# Redesigning a minibinder against a phage head-tail adaptor

The target was a putative SPP1-family phage head-tail adaptor from Thermoactinomycetaceae.

Target sequence: MSIERFFVPGFELWRYTESSDELGNQVKVWSKVADLVGIMDAVTGTEQQVANAPQVTATHMFFTYADTNIREKDRIRYKCKEYNILFIDDPMNYGRFLQVSLELIR

Starting binder: GLFTLLMEVYQRFQYGGDREEIKEALRRILAIVDSGEVPLSPDSSYTEEMIREMATDMLQKLEEEENQ

The predicted pose of the binder on its target:
């Protein structure tokens, strides 16, 4: 059974990268670096809450291919919303997918 | 949400967890889906039908392996 048959398109990976402006100055800008496929799952209620320490909680979980080049400083965009990456989990090291904890920005 | 719960079961399914615990978890997920009491968030990218299909496929595979 293959989980990736349920992956859908429409996810964008954005990264803060260095570029040159029209005057040749080095500037840093957010740029789309990839289109991704995967699954977005909104965190609903009780699984979001850590019983004793709800410091920072993910609002969403994103699942994608294990060999995807995602960095914790990247952002995900999906359906006109943008998400910070809180944590990237590769269960079982070299599993079939990455589990990415997200925080909705807007 | 339901997909995250299902993926935790899927990992145990792929990596040789306790088969009876896996089957019980899958039946519980299916019961949640069949109850209709947990609506999906509009921010999620899947449907109840996808969850049911995955859980059912895993259950069927586990039962087929027991009969070999």

Every structure and binding effect here was computed, so take each as a prediction, not a measurement.

## Phenylalanine 3 to tyrosine, glutamate 53 to tyrosine

The binder's Phe3, in helix 1, lay against the target's Ile3, Ile39, Asp41 and Phe63. Glu53, in helix 3, touched the target's Phe6 and formed a salt bridge with Arg5. Modelling both as tyrosine suggested essentially unchanged binding.

Tyr3 kept the same partners, while Tyr53 traded the bridge for contact with the target's Met1. The added packing may have offset the lost charge pair.

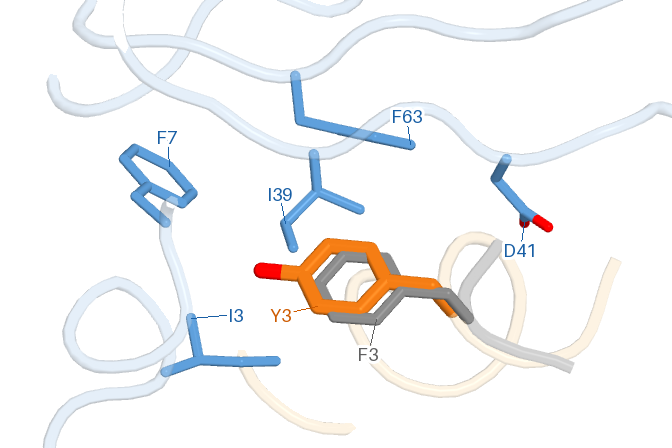
Phenylalanine 3 to tyrosine near the target's Ile3, Ile39, Asp41 and Phe63, with old side chain gray, new orange and target blue. Here and below, any dashes link polar atoms that lie close in one sampled model; the discussion ignores those that don't recur across predictions.

## Phenylalanine 3 to methionine, serine 45 to alanine

Next, Phe3 changed alongside loop residue Ser45, which hydrogen-bonded to the target's Met40 backbone and touched Tyr78. This design was predicted to be less able to bind.

Met3 missed the target's Ile3 and Phe63. Ala45 reached Val8 and Phe11 but lacked serine's hydroxyl bond. Either loss could have mattered.

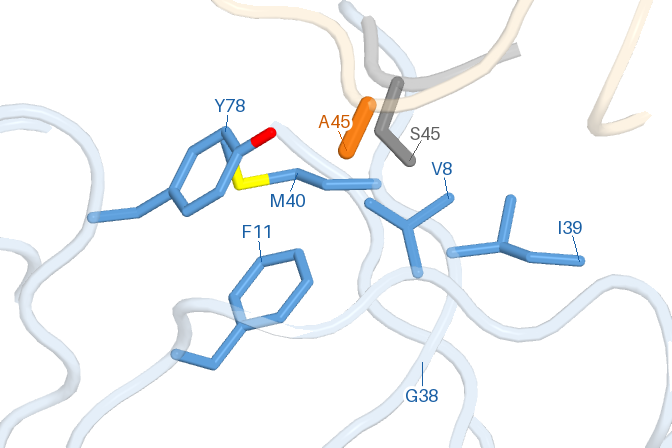
Serine 45 to alanine near the target's Val8, Phe11, Met40 and Tyr78.

## Phenylalanine 3 to leucine, glutamine 11 to tryptophan

Here Phe3 was replaced together with helix 1's Gln11, which rested on the target's Pro91 and Phe97. Predicted affinity worsened.

Leu3 held its partners, and Trp11 added the target's Met92, but the binder's Met7 and Tyr10 left Phe97. Perhaps the bulky indole disturbed its neighbors, or leucine fitted less snugly than a ring.

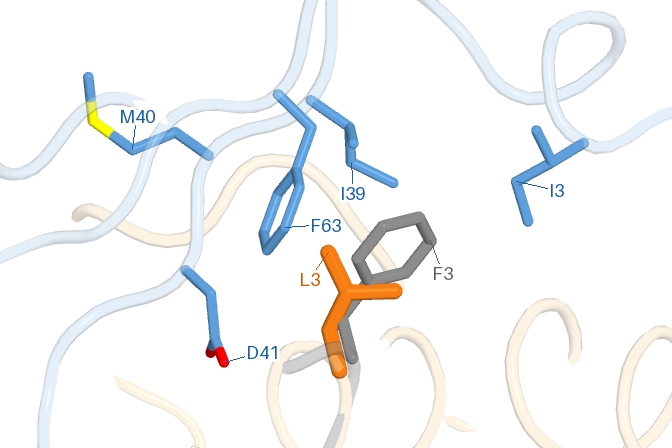
Phenylalanine 3 to leucine near the target's Ile3, Ile39, Asp41 and Phe63.

## Glutamine 11 to tyrosine, lysine 61 to alanine

Gln11, beside the target's Pro91 and Phe97, now changed with helix 3's Lys61, which only grazed the target's Met1. Computed affinity went up, and this design became the incumbent, the best so far, carrying both changes forward.

Tyr11 packed against the target's Pro91, Met92 and Tyr94, and the binder's Gln14 gained a hydrogen bond to Tyr94. Ala61 made no lasting contact. Better engagement of that target loop was the likelier cause, although neither change was tested alone.

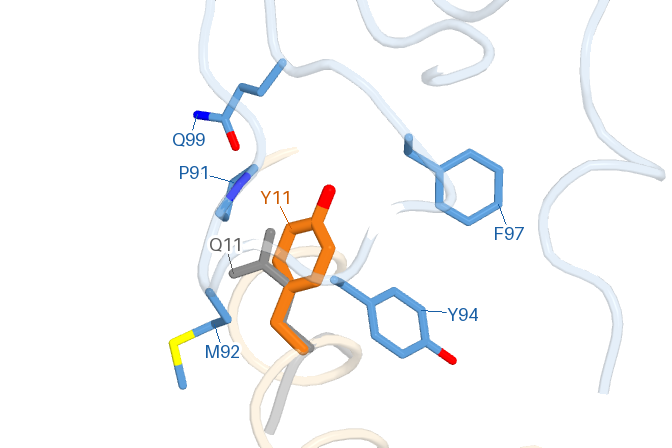
Glutamine 11 to tyrosine near the target's Pro91, Met92, Tyr94 and Phe97.

## Phenylalanine 3 to lysine, tyrosine 46 to methionine

The binder's Phe3 and loop residue Tyr46 both lay on the target's Ile39 and hydrogen-bonded to Asp41, Phe3 through its backbone. With both replaced, predicted affinity stood far below the incumbent's.

No reliable bound arrangement emerged. Removing both rings and putting a charge on a largely hydrophobic patch plausibly undid the fit.

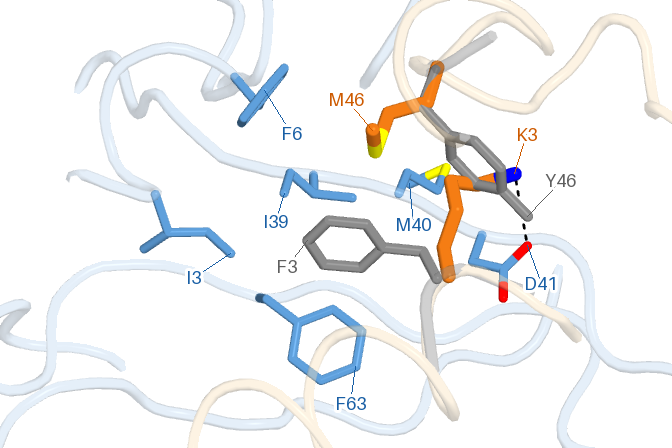
Phenylalanine 3 to lysine and tyrosine 46 to methionine near the target's Ile39, Asp41 and Phe63.

## Phenylalanine 3 to arginine, tyrosine 46 to phenylalanine

The same pair over the target's Ile39 and Asp41 changed again, with position 46 staying aromatic. The calculation suggested much poorer binding.

Again, the binder's placement was uncertain. Both designs put a positive charge at position 3 and removed Tyr46's hydroxyl, so those effects could not be separated.

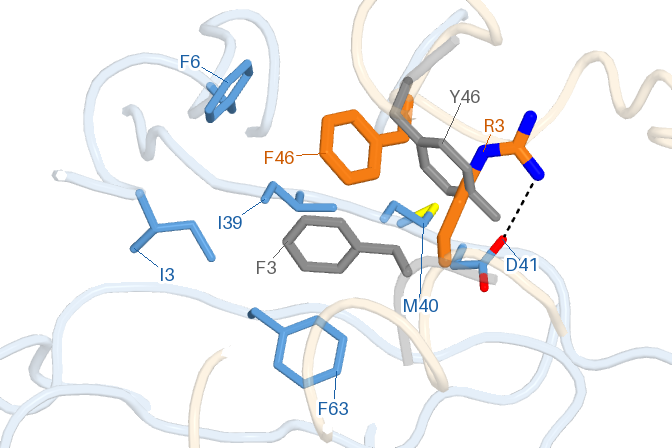
Phenylalanine 3 to arginine and tyrosine 46 to phenylalanine near the target's Ile39, Asp41 and Phe63.

## Tyrosine 10 to tryptophan, tyrosine 15 to tryptophan

Along helix 1, Tyr10 touched the target's Met1, Ile3, Tyr94 and Phe97, and Tyr15 touched Met92. The double tryptophan design was expected to bind about as well as the incumbent, which stayed.

Trp10 exchanged Met1 for Arg96, and Trp15 remained on Met92. Larger rings apparently fitted without adding much.

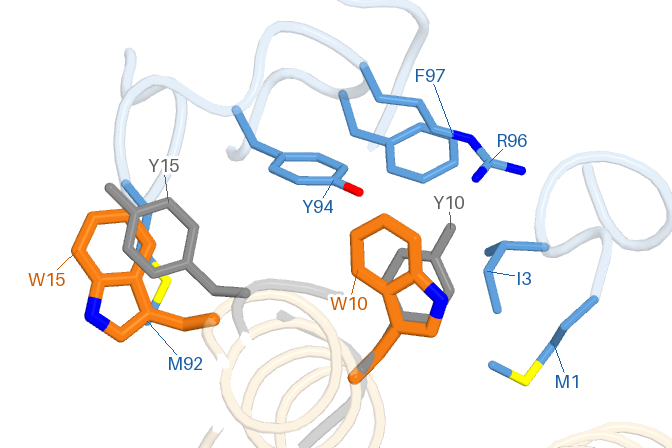
Tyrosines 10 and 15 to tryptophan near the target's Ile3, Met92, Tyr94, Arg96 and Phe97.

## Tyrosine 11 to valine, methionine 54 to tyrosine

Tyr11 covered the target's Pro91, Met92 and Tyr94, while helix 3's Met54 met Ile3 and Phe6. Modelled affinity fell.

Tyr54 added contacts, including a hydrogen bond to the target's Ile3 backbone. But Val11 missed Tyr94, and the binder's Gln14 lost its bond there, which may have outweighed those gains.

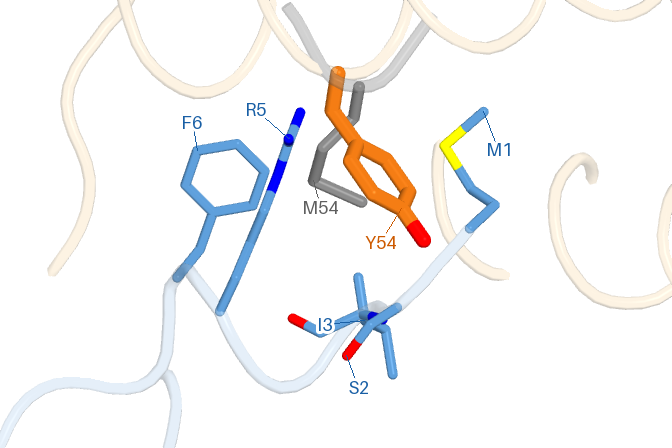
Methionine 54 to tyrosine near the target's Met1, Ser2, Ile3 and Phe6.

## Threonine 4 to valine, methionine 54 to leucine

Helix 1's Thr4 hydrogen-bonded to the target's Asp41 and touched Phe63; Met54 sat on Ile3 and Phe6. The affinity prediction came back roughly flat.

Val4 lost the side-chain bond but added packing, including on the target's Met61, a plausibly even trade. Leu54 kept methionine's partners.

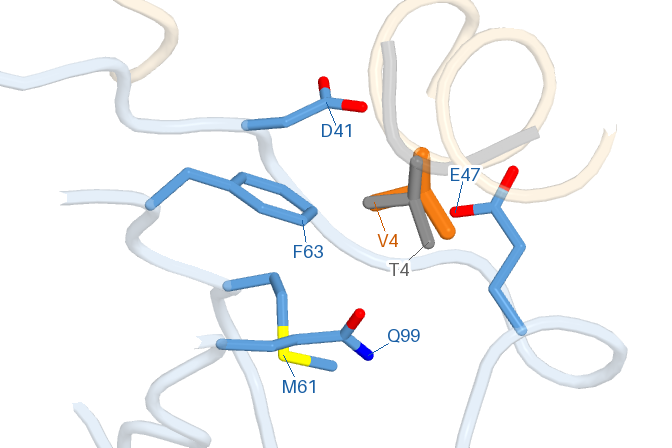
Threonine 4 to valine near the target's Asp41, Glu47, Met61 and Phe63.

## Methionine 7 to serine, tyrosine 15 to tryptophan

In helix 1, Met7 contacted the target's Ile3 and Phe63, and Tyr15 contacted Met92. Predicted affinity stood about level with the incumbent's.

Ser7 kept only Phe63, while Trp15 added Tyr94. Either methionine contributed little, or the larger ring compensated.

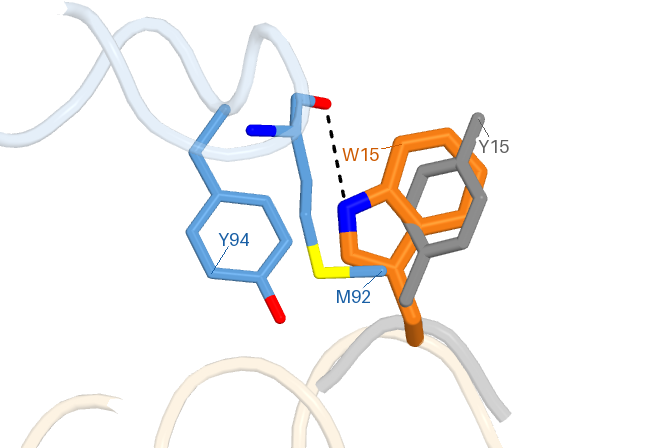
Tyrosine 15 to tryptophan near the target's Met92 and Tyr94.

## Threonine 4 to valine, tyrosine 11 to phenylalanine

Thr4, bonded to the target's Asp41, changed with Tyr11, which lay on Pro91, Met92 and Tyr94. The model suggested poorer binding.

Val4 behaved much as before. Phe11 shifted from Met92 and Tyr94 to Phe97, and the binder's Gln14 let go of Tyr94. Since Val4 had been tolerated alongside Leu54, suspicion fell on Tyr11's missing hydroxyl.

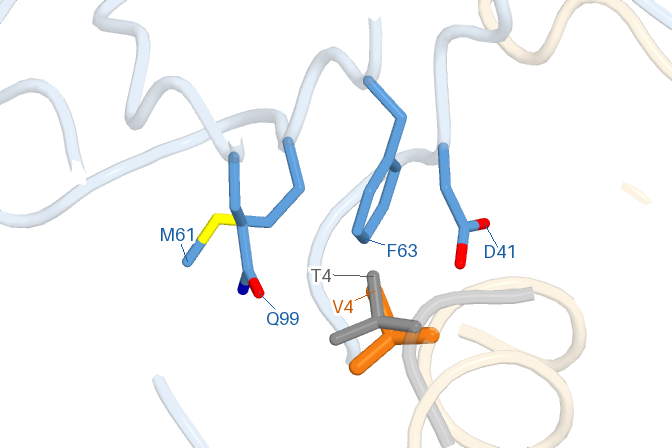
Threonine 4 to valine near the target's Asp41, Met61 and Phe63.

## Serine 45 to asparagine, tyrosine 46 to histidine

These loop neighbors lined a target strand, Ser45 at Met40 and nearby Tyr78, Tyr46 at Ile39 and Asp41. Replacing them was expected to leave the binder less able to bind.

Both kept their hydrogen bonds, but Asn45 left Tyr78, His46 left Ile39, and the binder's Phe3 lost its backbone bond to Asp41. Shape seemed to matter alongside polarity.

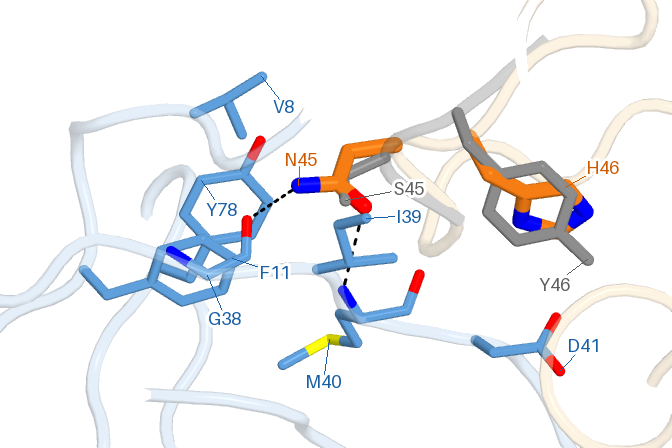
Serine 45 to asparagine and tyrosine 46 to histidine near the target's Ile39, Met40, Asp41 and Tyr78.

## Glycine 1 to glutamate, serine 44 to histidine

The binder's terminal Gly1 made backbone hydrogen bonds to the target's Asp41, Ala42 and Glu47, and loop residue Ser44 bonded to Ala42's backbone. Computed affinity worsened.

Glu1 lost Glu47, and His44 merely brushed the target. An acid among acids may have been repelled, and histidine probably could not copy serine's short bond.

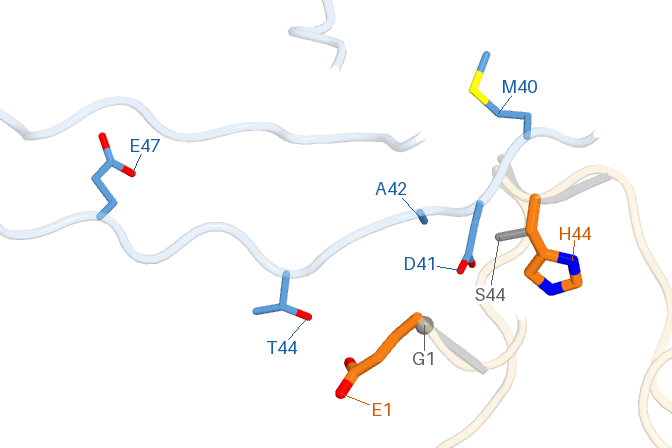
Glycine 1 to glutamate and serine 44 to histidine near the target's Asp41, Ala42 and Glu47.

## Tyrosine 10 to histidine, aspartate 43 to asparagine

Tyr10 spanned the target's Met1, Ile3, Tyr94 and Phe97. Loop residue Asp43 hydrogen-bonded to His60 and paired with Lys81. The affinity prediction went down.

His10 retained only Ile3, and neutral Asn43 gave up both polar links for a bond to the target's Tyr83. Lost packing, lost charge or both could explain it.

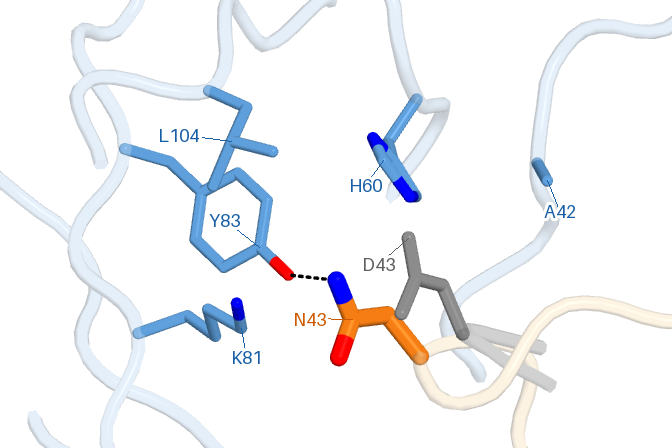
Aspartate 43 to asparagine near the target's His60, Lys81 and Tyr83.

## Glutamine 14 to glutamate, aspartate 57 to glutamate

Gln14 hydrogen-bonded to the target's Tyr94, while helix 3's Asp57 touched Met1 and paired with Arg5. Expected affinity stayed close to the incumbent's.

Both polar links survived, though Glu57 left Met1. Glutamate apparently served either role.

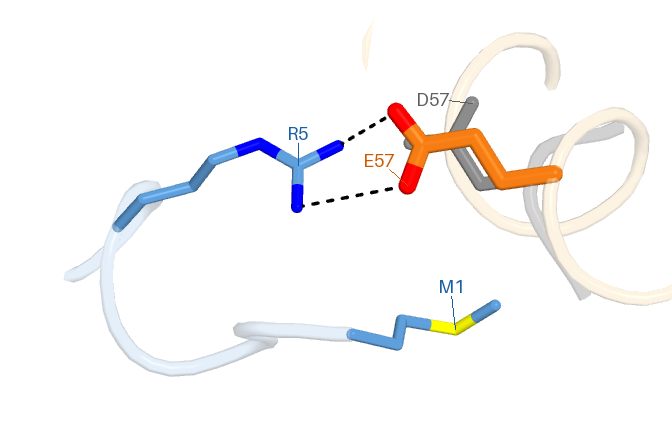
Aspartate 57 to glutamate near the target's Met1 and Arg5.

## Proline 39 to arginine, leucine 62 to valine

Neither the binder's loop residue Pro39 nor helix 3's Leu62 had a persistent target contact. Modelling suggested better binding, and this design became the incumbent.

Arg39 only skimmed the target's Thr44, Val62 stayed clear, and the binder's Tyr15 gained contact with Tyr94. These contacts did not readily explain the improvement.

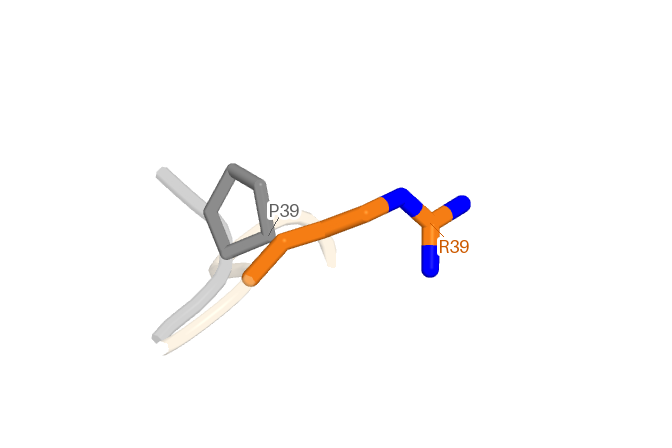
Proline 39 to arginine, with no target residue close enough to draw.

## What the predictions favored

That last design was the best overall: GLFTLLMEVYYRFQYGGDREEIKEALRRILAIVDSGEVRLSPDSSYTEEMIREMATDMLQAVEEEENQ

It carried glutamine 11 to tyrosine, proline 39 to arginine, lysine 61 to alanine and leucine 62 to valine. Its modelled interface was confident, and its predicted binding far better than the starting binder's.

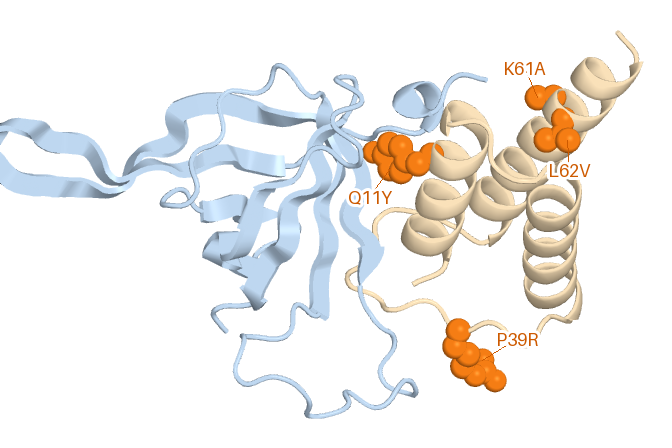
The final complex, with target pale blue, binder pale orange and changed side chains as orange spheres.

Because changes came in pairs, the lessons for single positions remained inferences. On helix 1, the predictions favored phenylalanine or tyrosine at binder position 3, against the target's Ile39 and Phe63, and a large aromatic at 10, near Ile3 and Phe97. They favored tyrosine specifically at 11, with a hydrogen-bonding partner for the target's Tyr94 at 14.

In the binder's loop, they favored Asp43 facing the target's His60 and Lys81, small hydroxyl side chains at 44 and 45 along its backbone, and Tyr46 over Ile39 and Asp41. Helix 3 supplied hydrophobic side chains at 50 and 54 for the target's Phe6 and acids for Arg5, with some latitude, as at binder positions 4, 7 and 15.

The predictions argued against an acid at binder position 1, bulkier replacements for the loop serines and, most strongly, a positive charge at position 3 combined with the loss of Tyr46.